# Side-chain changes in a minibinder against a bacterial prolyl isomerase

This site on a bacterial peptidyl-prolyl cis-trans isomerase mixes greasy, aromatic side chains with charged and polar ones, many of them on loops. A binder has to cover the nonpolar surface without stripping polar groups of water and leaving them unpartnered.

Target sequence: MVQPDTPAPPASETVPGDGQLYARFKTSMGEMVAKLFEAEAPRTVANFVALAAGNVEWDDPKGGKTTRPLYSGTIFHRVIPEFMIQGGDPLGSGRGGPGYRWGDEIHPSLRHDKGGLLSMANAGPNTNGSQFFITEVATPWLDGKHAIFGEVVENAELIPTITHVDTDHNDRPKSDIVLQEVEVFRK

Starting binder, 92 residues: MGEDIDDEVIRELVDEIAKKDLSEDEVKDLILKYADYIKELVFPAPFVVTNKKGEKILLIIDNEETEDGSYFRIYYKTIGSKDVKDYEVEIR

Predicted structure:
């Protein structure tokens, strides 16, 4: 039952202060803000904010070891109406990650019961990296398999706007939707 | 997945699903046929298929670990419907 830890420091080291932790997703189609569930998913949130702010070393598949903000300049490489949008891959292909994997953080009070939830993509149990998805609708069949770590609280209408863009047969937007930056902050 | 270059594997899977109006057992057999490819995916792994009736089907593959083994868990949803079917395919 030993699960690897993320190499990321606690979120309090990346984003100091006592306030509620948030992430602003600055995209080429607009911005949305998510509340991060630091109490329920501390390791997942720590990893997410550290990658967003450039506060953890990762293996860039295009360039080797770096601390550059991983999510800056990534795309939502897969978007599906009535399901979710997916991103956080530095390769932009759906198969990349930060060069490390770490354990699942499933909190019993968190369920995929609505749109706007942030949850980790993976390659099977205990293989979290950097890829995440944001639900457009409830996806309860994902419960127990994917770590929920946040919820969009501002401009959630951007999610269906993104899922309804023109896509190719692999559900990749025909014009890239760029996640320009994830700004992390407390308030 | 090799993405744009390896699109033919995804297209072949999607084409087989779309052409066959598959029973649960037939979807399981098809998933098992492509298991080596599926093992390399990032989950959840969705596929959108239009069946012969013109309905859009969202087929979602996930990886599940239990005390009894590792499985692909397969969810099948008609887009626009609340109904989701699921079944499992044991992998090694």
């Amino acid at each position: 039952m030993v699960q690897p830890d993320t190499p990321a420091p606690p979120a309090s080291e990346t984003v100091p202060g006592d306030g509620q932790l948030y992430a602003r997703f600055k995209t080429s189609m607009g911005e949305m803000v998510a509340k991060l569930f630091e109490a329920e998913a501390p390791r997942t949130v720590a990893n997410f904010v550290a990658l967003a702010a450039g506060n953890v070393e990762w293996d860039d598949p295009k360039g080797g070891k770096t601390t550059r903000p991983l999510y800056s300049g990534t795309i939502f490489h897969r978007v599906i109406p009535e399901f979710m949008i997916q991103g956080g891959d530095p390769l932009g292909s759906g198969r990349g990650g930060p060069g490390y994997r770490w354990g699942d953080e499933i909190h019993p009070s968190l369920r995929h019961d609505k749109g706007g939830l942030l949850s980790m993509a993976n390659a099977g149990p205990n293989t979290n990296g950097s890829q995440f998805f944001i639900t457009e609708v409830a996806t309860p069949w994902l419960d127990g398999k994917h770590a929920i770590f946040g919820e969009v609280v501002e401009n959630a209408e951007l999610i269906p706007t993104i899922t309804h863009v023109d896509t190719d047969h692999n559900d990749r937007p025909k014009s890239d939707i760029v996640l320009q930056e994830v700004e992390v902050f407390r308030k | 997945m090799g993405e744009d270059i390896d699109d033919e594997v995804i297209r072949e899977l999607v084409d087989e699903i779309a052409k066959k109006d598959l029973s649960e057992d037939e979807v399981k057999d098809l998933i098992l046929k492509y298991a080596d490819y599926i093992k390399e995916l990032v989950f959840p792994a969705p596929f959108v298929v239009t069946n012969k009736k013109g309905e859009k089907i969202l087929l979602i593959i996930d990886n599940e670990e239990t005390e009894d083994g590792s499985y692909f868990r397969i969810y099948y949803k008609t887009i626009g419907s609340k109904d989701v079917k699921d079944y499992e395919v044991e992998i090694r």

All structures here are computer models, and the effects on binding are predicted from them rather than measured. Mutations are always in the binder, and each mutant is compared with its parent, the best design up to that point.

## 1. P44N

Binder Pro44, in a loop, nestles among target Phe83, Phe133, Leu142 and His146. P44N is predicted to be strongly deleterious, so the parent stays. The binder shifts to another pose, in which the asparagine has no lasting contact. A polar amide is probably a poor substitute for a compact ring in this largely nonpolar pocket.

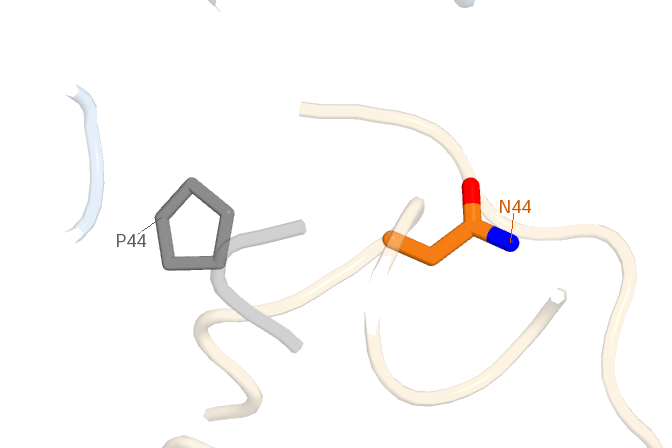
P44N, with the old binder overlaid on the new pose and no target residue near enough to draw; in all close-ups the old side chain is gray, the new one orange and target residues blue. Throughout, dashed lines are the polar contacts of just the one model drawn; some don't hold up in repeat predictions, and the text doesn't count them.

## 2. F43Y and P46A

Binder Phe43, in the same loop, forms a backbone-to-backbone hydrogen bond with target Asn122 and rests against Ala123. Binder Pro46, on strand 1, lies against target Arg78, Ile80 and Phe83. The mutant ranks far worse and is dropped.

Tyr43 preserves the earlier contacts. Ala46 keeps target Phe83 and gains a backbone hydrogen bond to Arg78, but both it and binder Val48 lose target Ile80. Thinner packing may be responsible, although the two mutations cannot be separated.

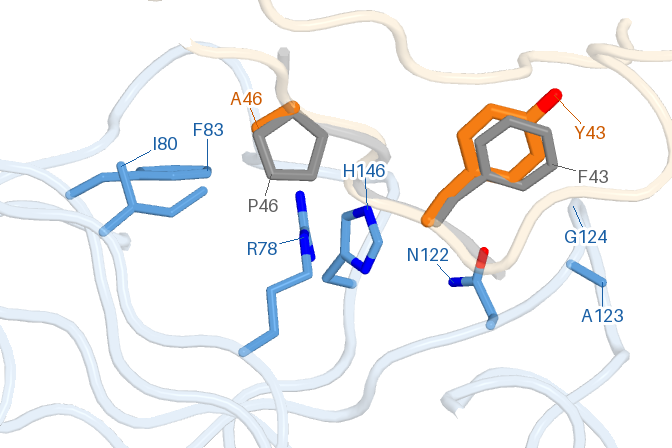
F43Y and P46A with target Arg78, Ile80, Phe83, Asn122, Ala123, Gly124 and His146.

## 3. D7R and P46E

Binder Asp7, on helix 1, grazes target Asn170, while binder Pro46 sits against target Arg78, Ile80 and Phe83. The predicted effect is strongly negative, and the parent is kept. No reliable binding pose emerges. A carboxylate beside nonpolar side chains could be costly, but so could the charge reversal on the helix.

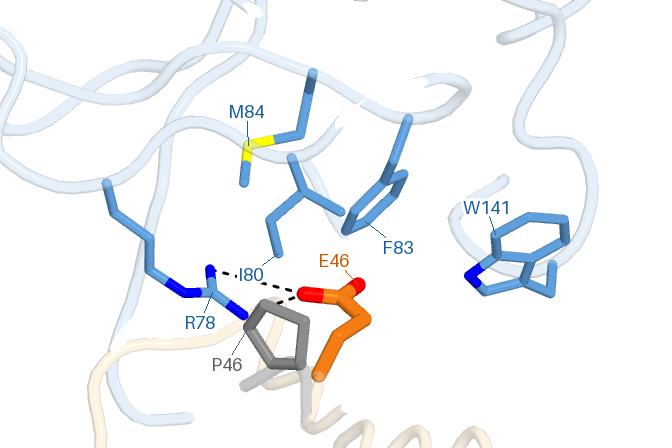
P46E with target Arg78, Ile80, Phe83, Met84 and Trp141.

## 4. D15S and N63F

Binder Asp15, on helix 1, has no persistent target contact, and binder Asn63, on strand 2, touches target Gly124. This mutant outperforms the parent in silico and replaces it, carrying both mutations forward.

Ser15 remains out of contact, whereas Phe63 covers target Gly124 and Pro125. Target Lys145 trades a hydrogen bond with binder Tyr75 for a salt bridge with binder Glu64. An aromatic face suits a glycine-proline surface, making N63F the likelier contributor, though it is not tested alone.

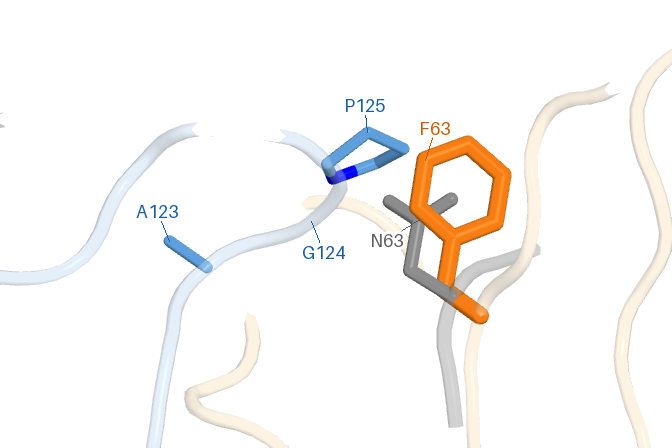
N63F with target Ala123, Gly124 and Pro125.

## 5. G80I

Binder Gly80, in a loop, hydrogen-bonds through its backbone to target Glu82. G80I is expected to hurt badly and is discarded. The isoleucine finds no stable partner, the salt bridge from binder Lys77 to target Glu82 disappears, and binder Glu3 stops leaning on target Arg95. The loop may need a backbone shape that a branched residue cannot easily adopt.

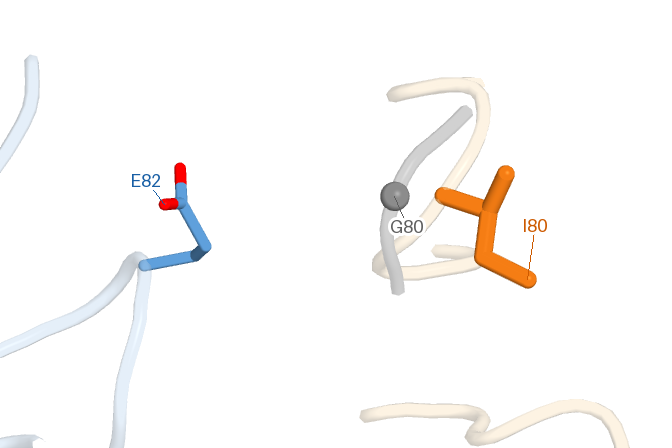
G80I with target Glu82.

## 6. D4E

Binder Asp4, on helix 1, forms a salt bridge with target Arg95. D4E is predicted to be neutral and is not adopted. Glu4 makes no consistent contact, and binder Glu3 also loses its salt bridge to that arginine. These ion pairs seem to contribute little, perhaps because water competes for them.

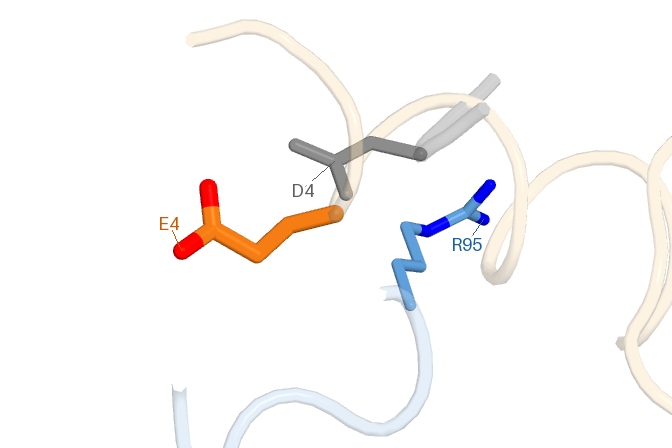
D4E with target Arg95.

## 7. A45T and F63P

Binder Ala45, on strand 1, brushes target Arg78, and binder Phe63 covers target Gly124 and Pro125. The pair underperforms by a wide margin in silico, leaving the parent in place.

Thr45 has no regular contact, and Pro63 only skims target Lys145. Binder Asp62 gains a salt bridge to that lysine, but helix 1 loses links to target Arg95 and His169. Proline removes the aromatic cover and may distort the strand, though A45T could share the blame.

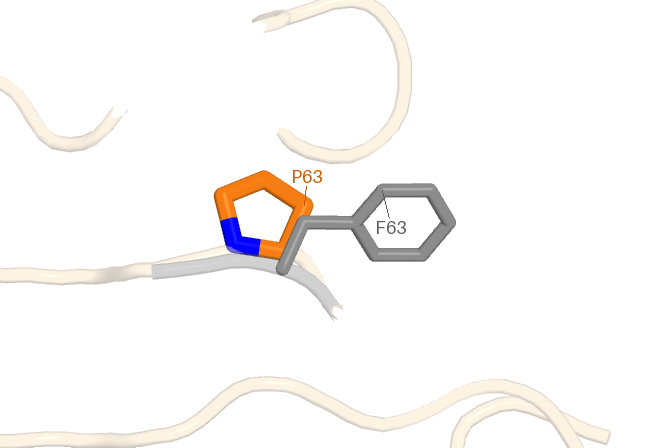
F63P, with the old binder overlaid on the new pose and no target residue near enough to draw.

## 8. P44G

In the current parent, binder Pro44 contacts target Phe83, Phe133 and Leu142. P44G ranks far worse and is set aside. The pose changes, leaving the glycine with only a glancing contact to target Lys145. Glycine adds no polar side chain, so this result and P44N together suggest that losing the ring's packing and rigidity is the main cost.

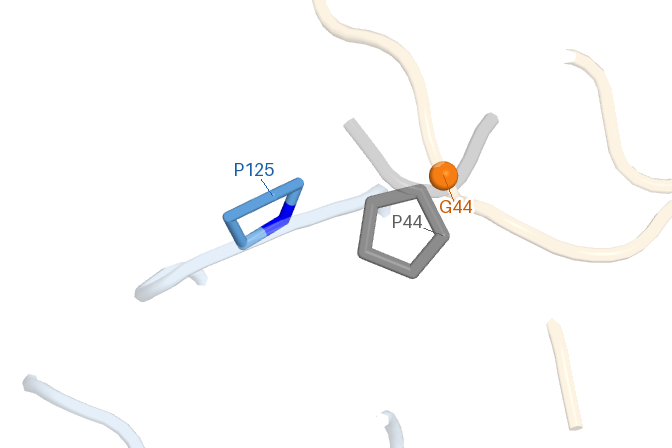
P44G, with the old binder overlaid on the new pose, beside target Pro125.

## 9. F43Y and P46G

Binder Phe43 engages target Asn122 and Ala123, and binder Pro46 meets target Arg78, Ile80 and Phe83. The combination is predicted to be deleterious, so neither mutation is retained.

Tyr43 holds the backbone bond to target Asn122 but loses Ala123. Gly46 gains a backbone bond to target Arg78 while giving up its packing, and binder Val48 again leaves target Ile80. Missing nonpolar contact is a plausible cause, but the share due to F43Y is unknown.

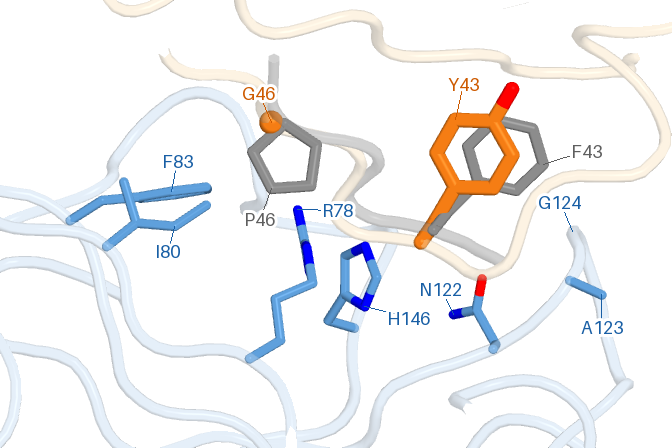
P46G and F43Y with target Arg78, Ile80, Phe83, Asn122, Ala123, Gly124 and His146.

## 10. I79R

Binder Ile79, in a loop, makes only marginal contact with target Glu82. I79R is predicted to be beneficial, and this mutant becomes the parent. Arg79 lies along target Pro81 and Glu82, while binder Glu3 loses its salt bridge to target Arg95. The longer side chain probably helps by covering more surface. Its positive charge may also suit the glutamate, although no salt bridge is seen between them.

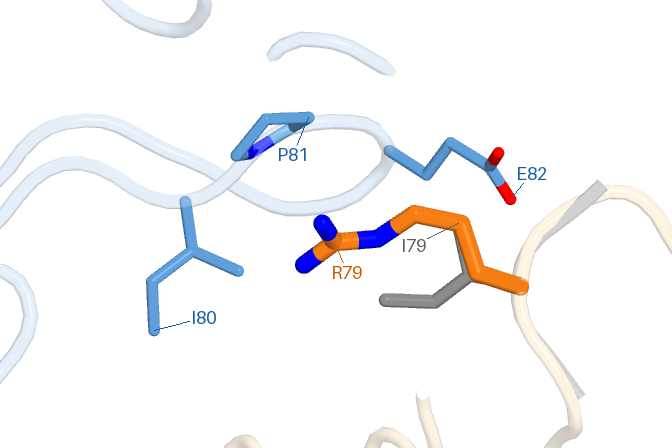
I79R with target Ile80, Pro81 and Glu82.

## 11. P46Q

This mutation alters only binder Pro46, the neighbor of target Arg78, Ile80 and Phe83. The predicted effect is strongly negative, and proline stays.

Gln46 still touches target Ile80 and Phe83, reaches Met84 and makes a backbone hydrogen bond to Arg78. Farther away, binder Arg11 and Lys77 lose their bonds to target Asn170 and Glu82, respectively. Nonpolar contact alone thus seems insufficient. Proline's shape and backbone restraint may matter, which would fit every substitution tried here.

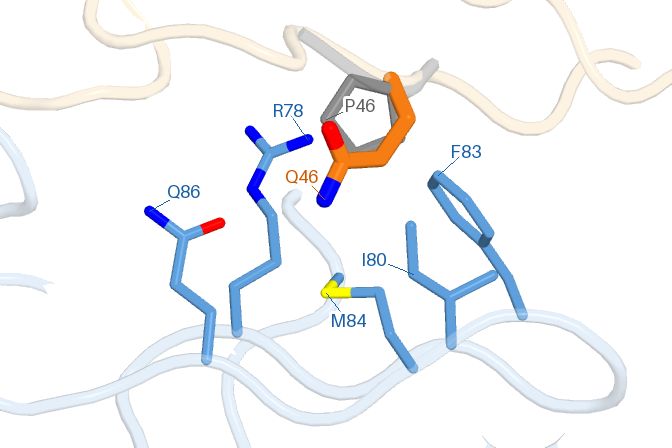
P46Q with target Arg78, Ile80, Phe83, Met84 and Gln86.

## 12. F43E

Binder Phe43 pairs its backbone with target Asn122 and leans on Ala123. F43E is expected to hurt severely and is not carried forward. The complex can no longer be modelled with confidence. Glutamate could in principle make the same backbone bond, so the likelier problem is exchanging an aromatic ring for a charge beside this uncharged target loop.

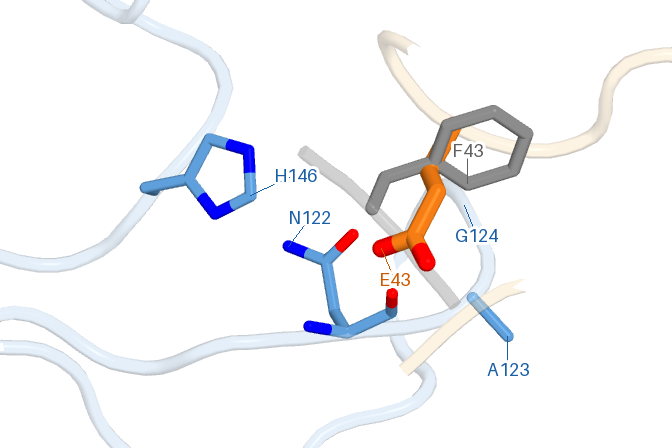
F43E with target Asn122, Ala123, Gly124 and His146.

## 13. L41Y

Binder Leu41, in the loop leading to Pro44, lightly touches target Asn122 and Ala123. L41Y ranks far below the parent, which is retained. No dependable pose is found. The leucine's faint contacts do not explain so large an effect, though its shape may support the binder's own loop.

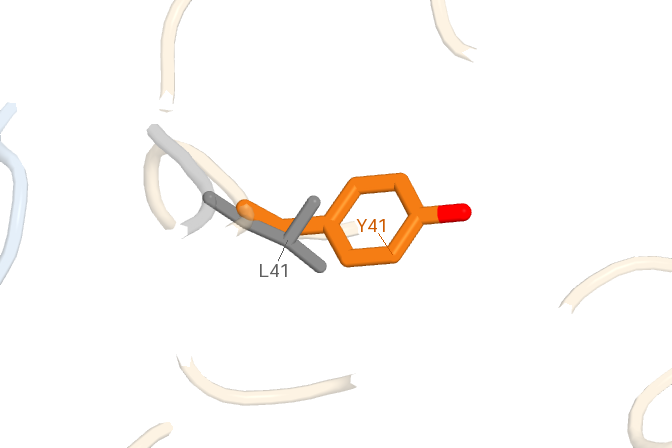
L41Y, with no target residue near enough to draw.

## 14. V42E and I74M

Binder Val42, in that loop, sits at the edge of contact with target Gln86, Gly94, Ala121, Asn122 and Gln131. Binder Ile74, on strand 3, has no sustained contact. Together the mutations are predicted to be highly deleterious, and both are dropped.

Glu42 gains a hydrogen bond to target Gln131, and Met74 stays off the interface. That bond may not repay the cost of confining a charge, or methionine may disturb the binder's fold.

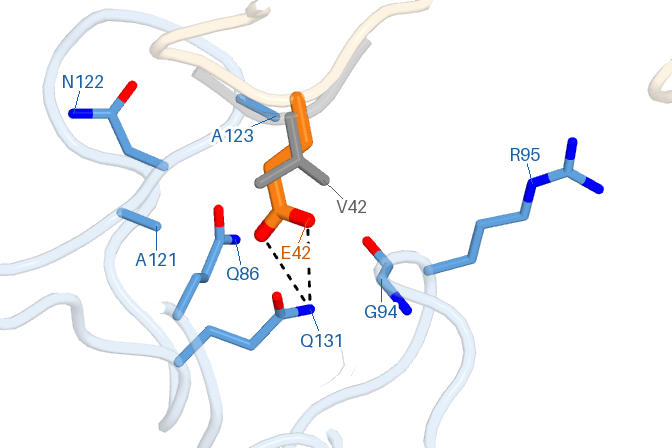
V42E with target Gln86, Gly94, Arg95, Ala121, Asn122, Ala123 and Gln131.

## 15. D6E and L41V

Binder Asp6, on helix 1, grazes target Arg95, and binder Leu41 brushes target Asn122 and Ala123. The mutant underperforms in silico, so the parent stands. Glu6 drifts out of contact, while Val41 faintly touches all of these target residues. Such small changes do not explain the result. A preference for leucine's shape would agree with L41Y, but D6E may contribute.

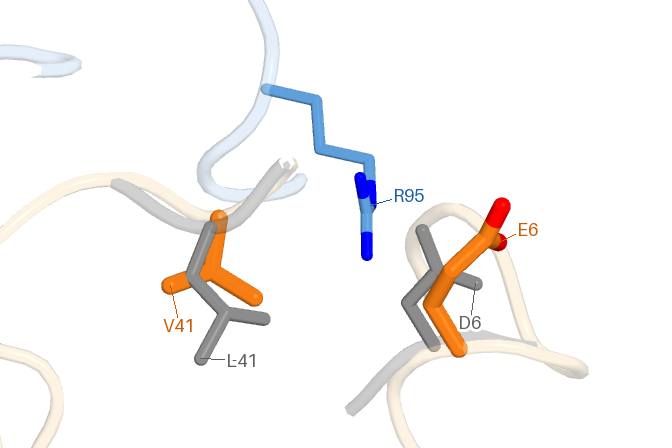
L41V and D6E with target Arg95.

## 16. R11F

Binder Arg11, on helix 1, rests against target His169 and hydrogen-bonds to its backbone and to Asn170. R11F is expected to hurt and is not kept. Phe11 makes no lasting contact, probably because its ring has neither the reach nor the hydrogen-bond donors that this polar loop calls for.

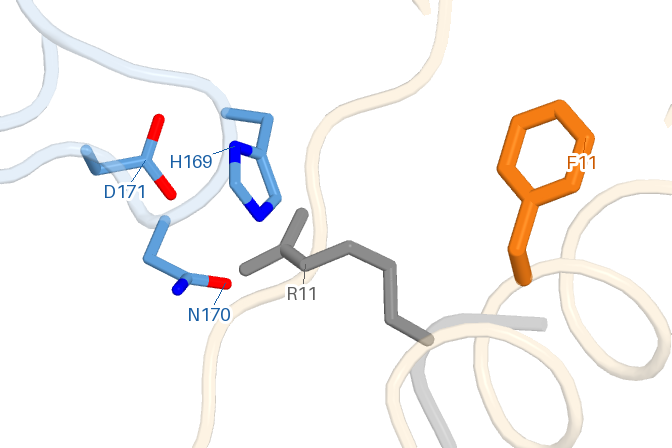
R11F with target His169, Asn170 and Asp171.

## The resulting design and what the target favors

The best design is mutant 10, which carries D15S, N63F and I79R. It ranks far better than the start, and its interface is predicted with confidence.

Final sequence: MGEDIDDEVIRELVSEIAKKDLSEDEVKDLILKYADYIKELVFPAPFVVTNKKGEKILLIIDFEETEDGSYFRIYYKTRGSKDVKDYEVEIR

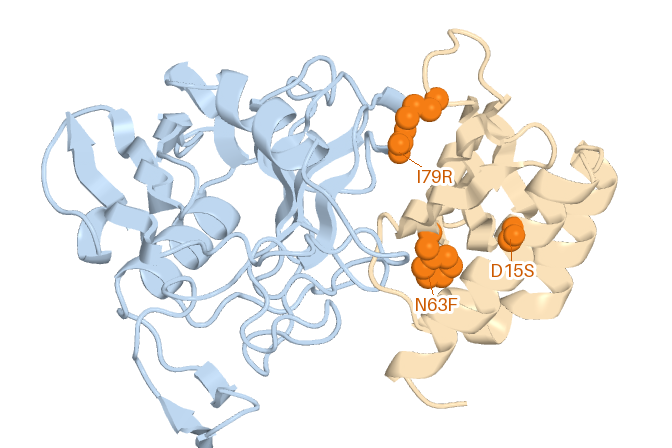
The final complex, with the target in pale blue, the binder in pale orange and side chains that differ from the start as orange spheres.

The predictions favor a core of compact, rigid rings: binder Pro44 among target Phe83, Phe133, Leu142 and His146, and binder Pro46 against target Arg78, Ile80 and Phe83. Beside them, binder Phe43 offers an aromatic side chain and a backbone bond to target Asn122. Binder Val48, Leu58, Ile60 and Tyr75 extend the cover over target Ile80, Phe83 and Trp141, although none is varied here.

At the rim, the models favor a long, basic side chain at binder position 79 along target Pro81 and Glu82, followed by glycine at 80. They also favor arginine at 11 for target His169 and Asn170, and probably an aromatic ring at 63 over target Gly124 and Pro125. The salt bridges from binder residues 3 and 4 to target Arg95 appear dispensable.

The predictions argue against replacing either core proline, putting a negative charge at binder position 43 or possibly 42, and resizing binder Leu41. Designs that gain a hydrogen bond at position 42 or 46 still rank worse, so a new polar contact is a weak reason to give up a nonpolar residue that fits.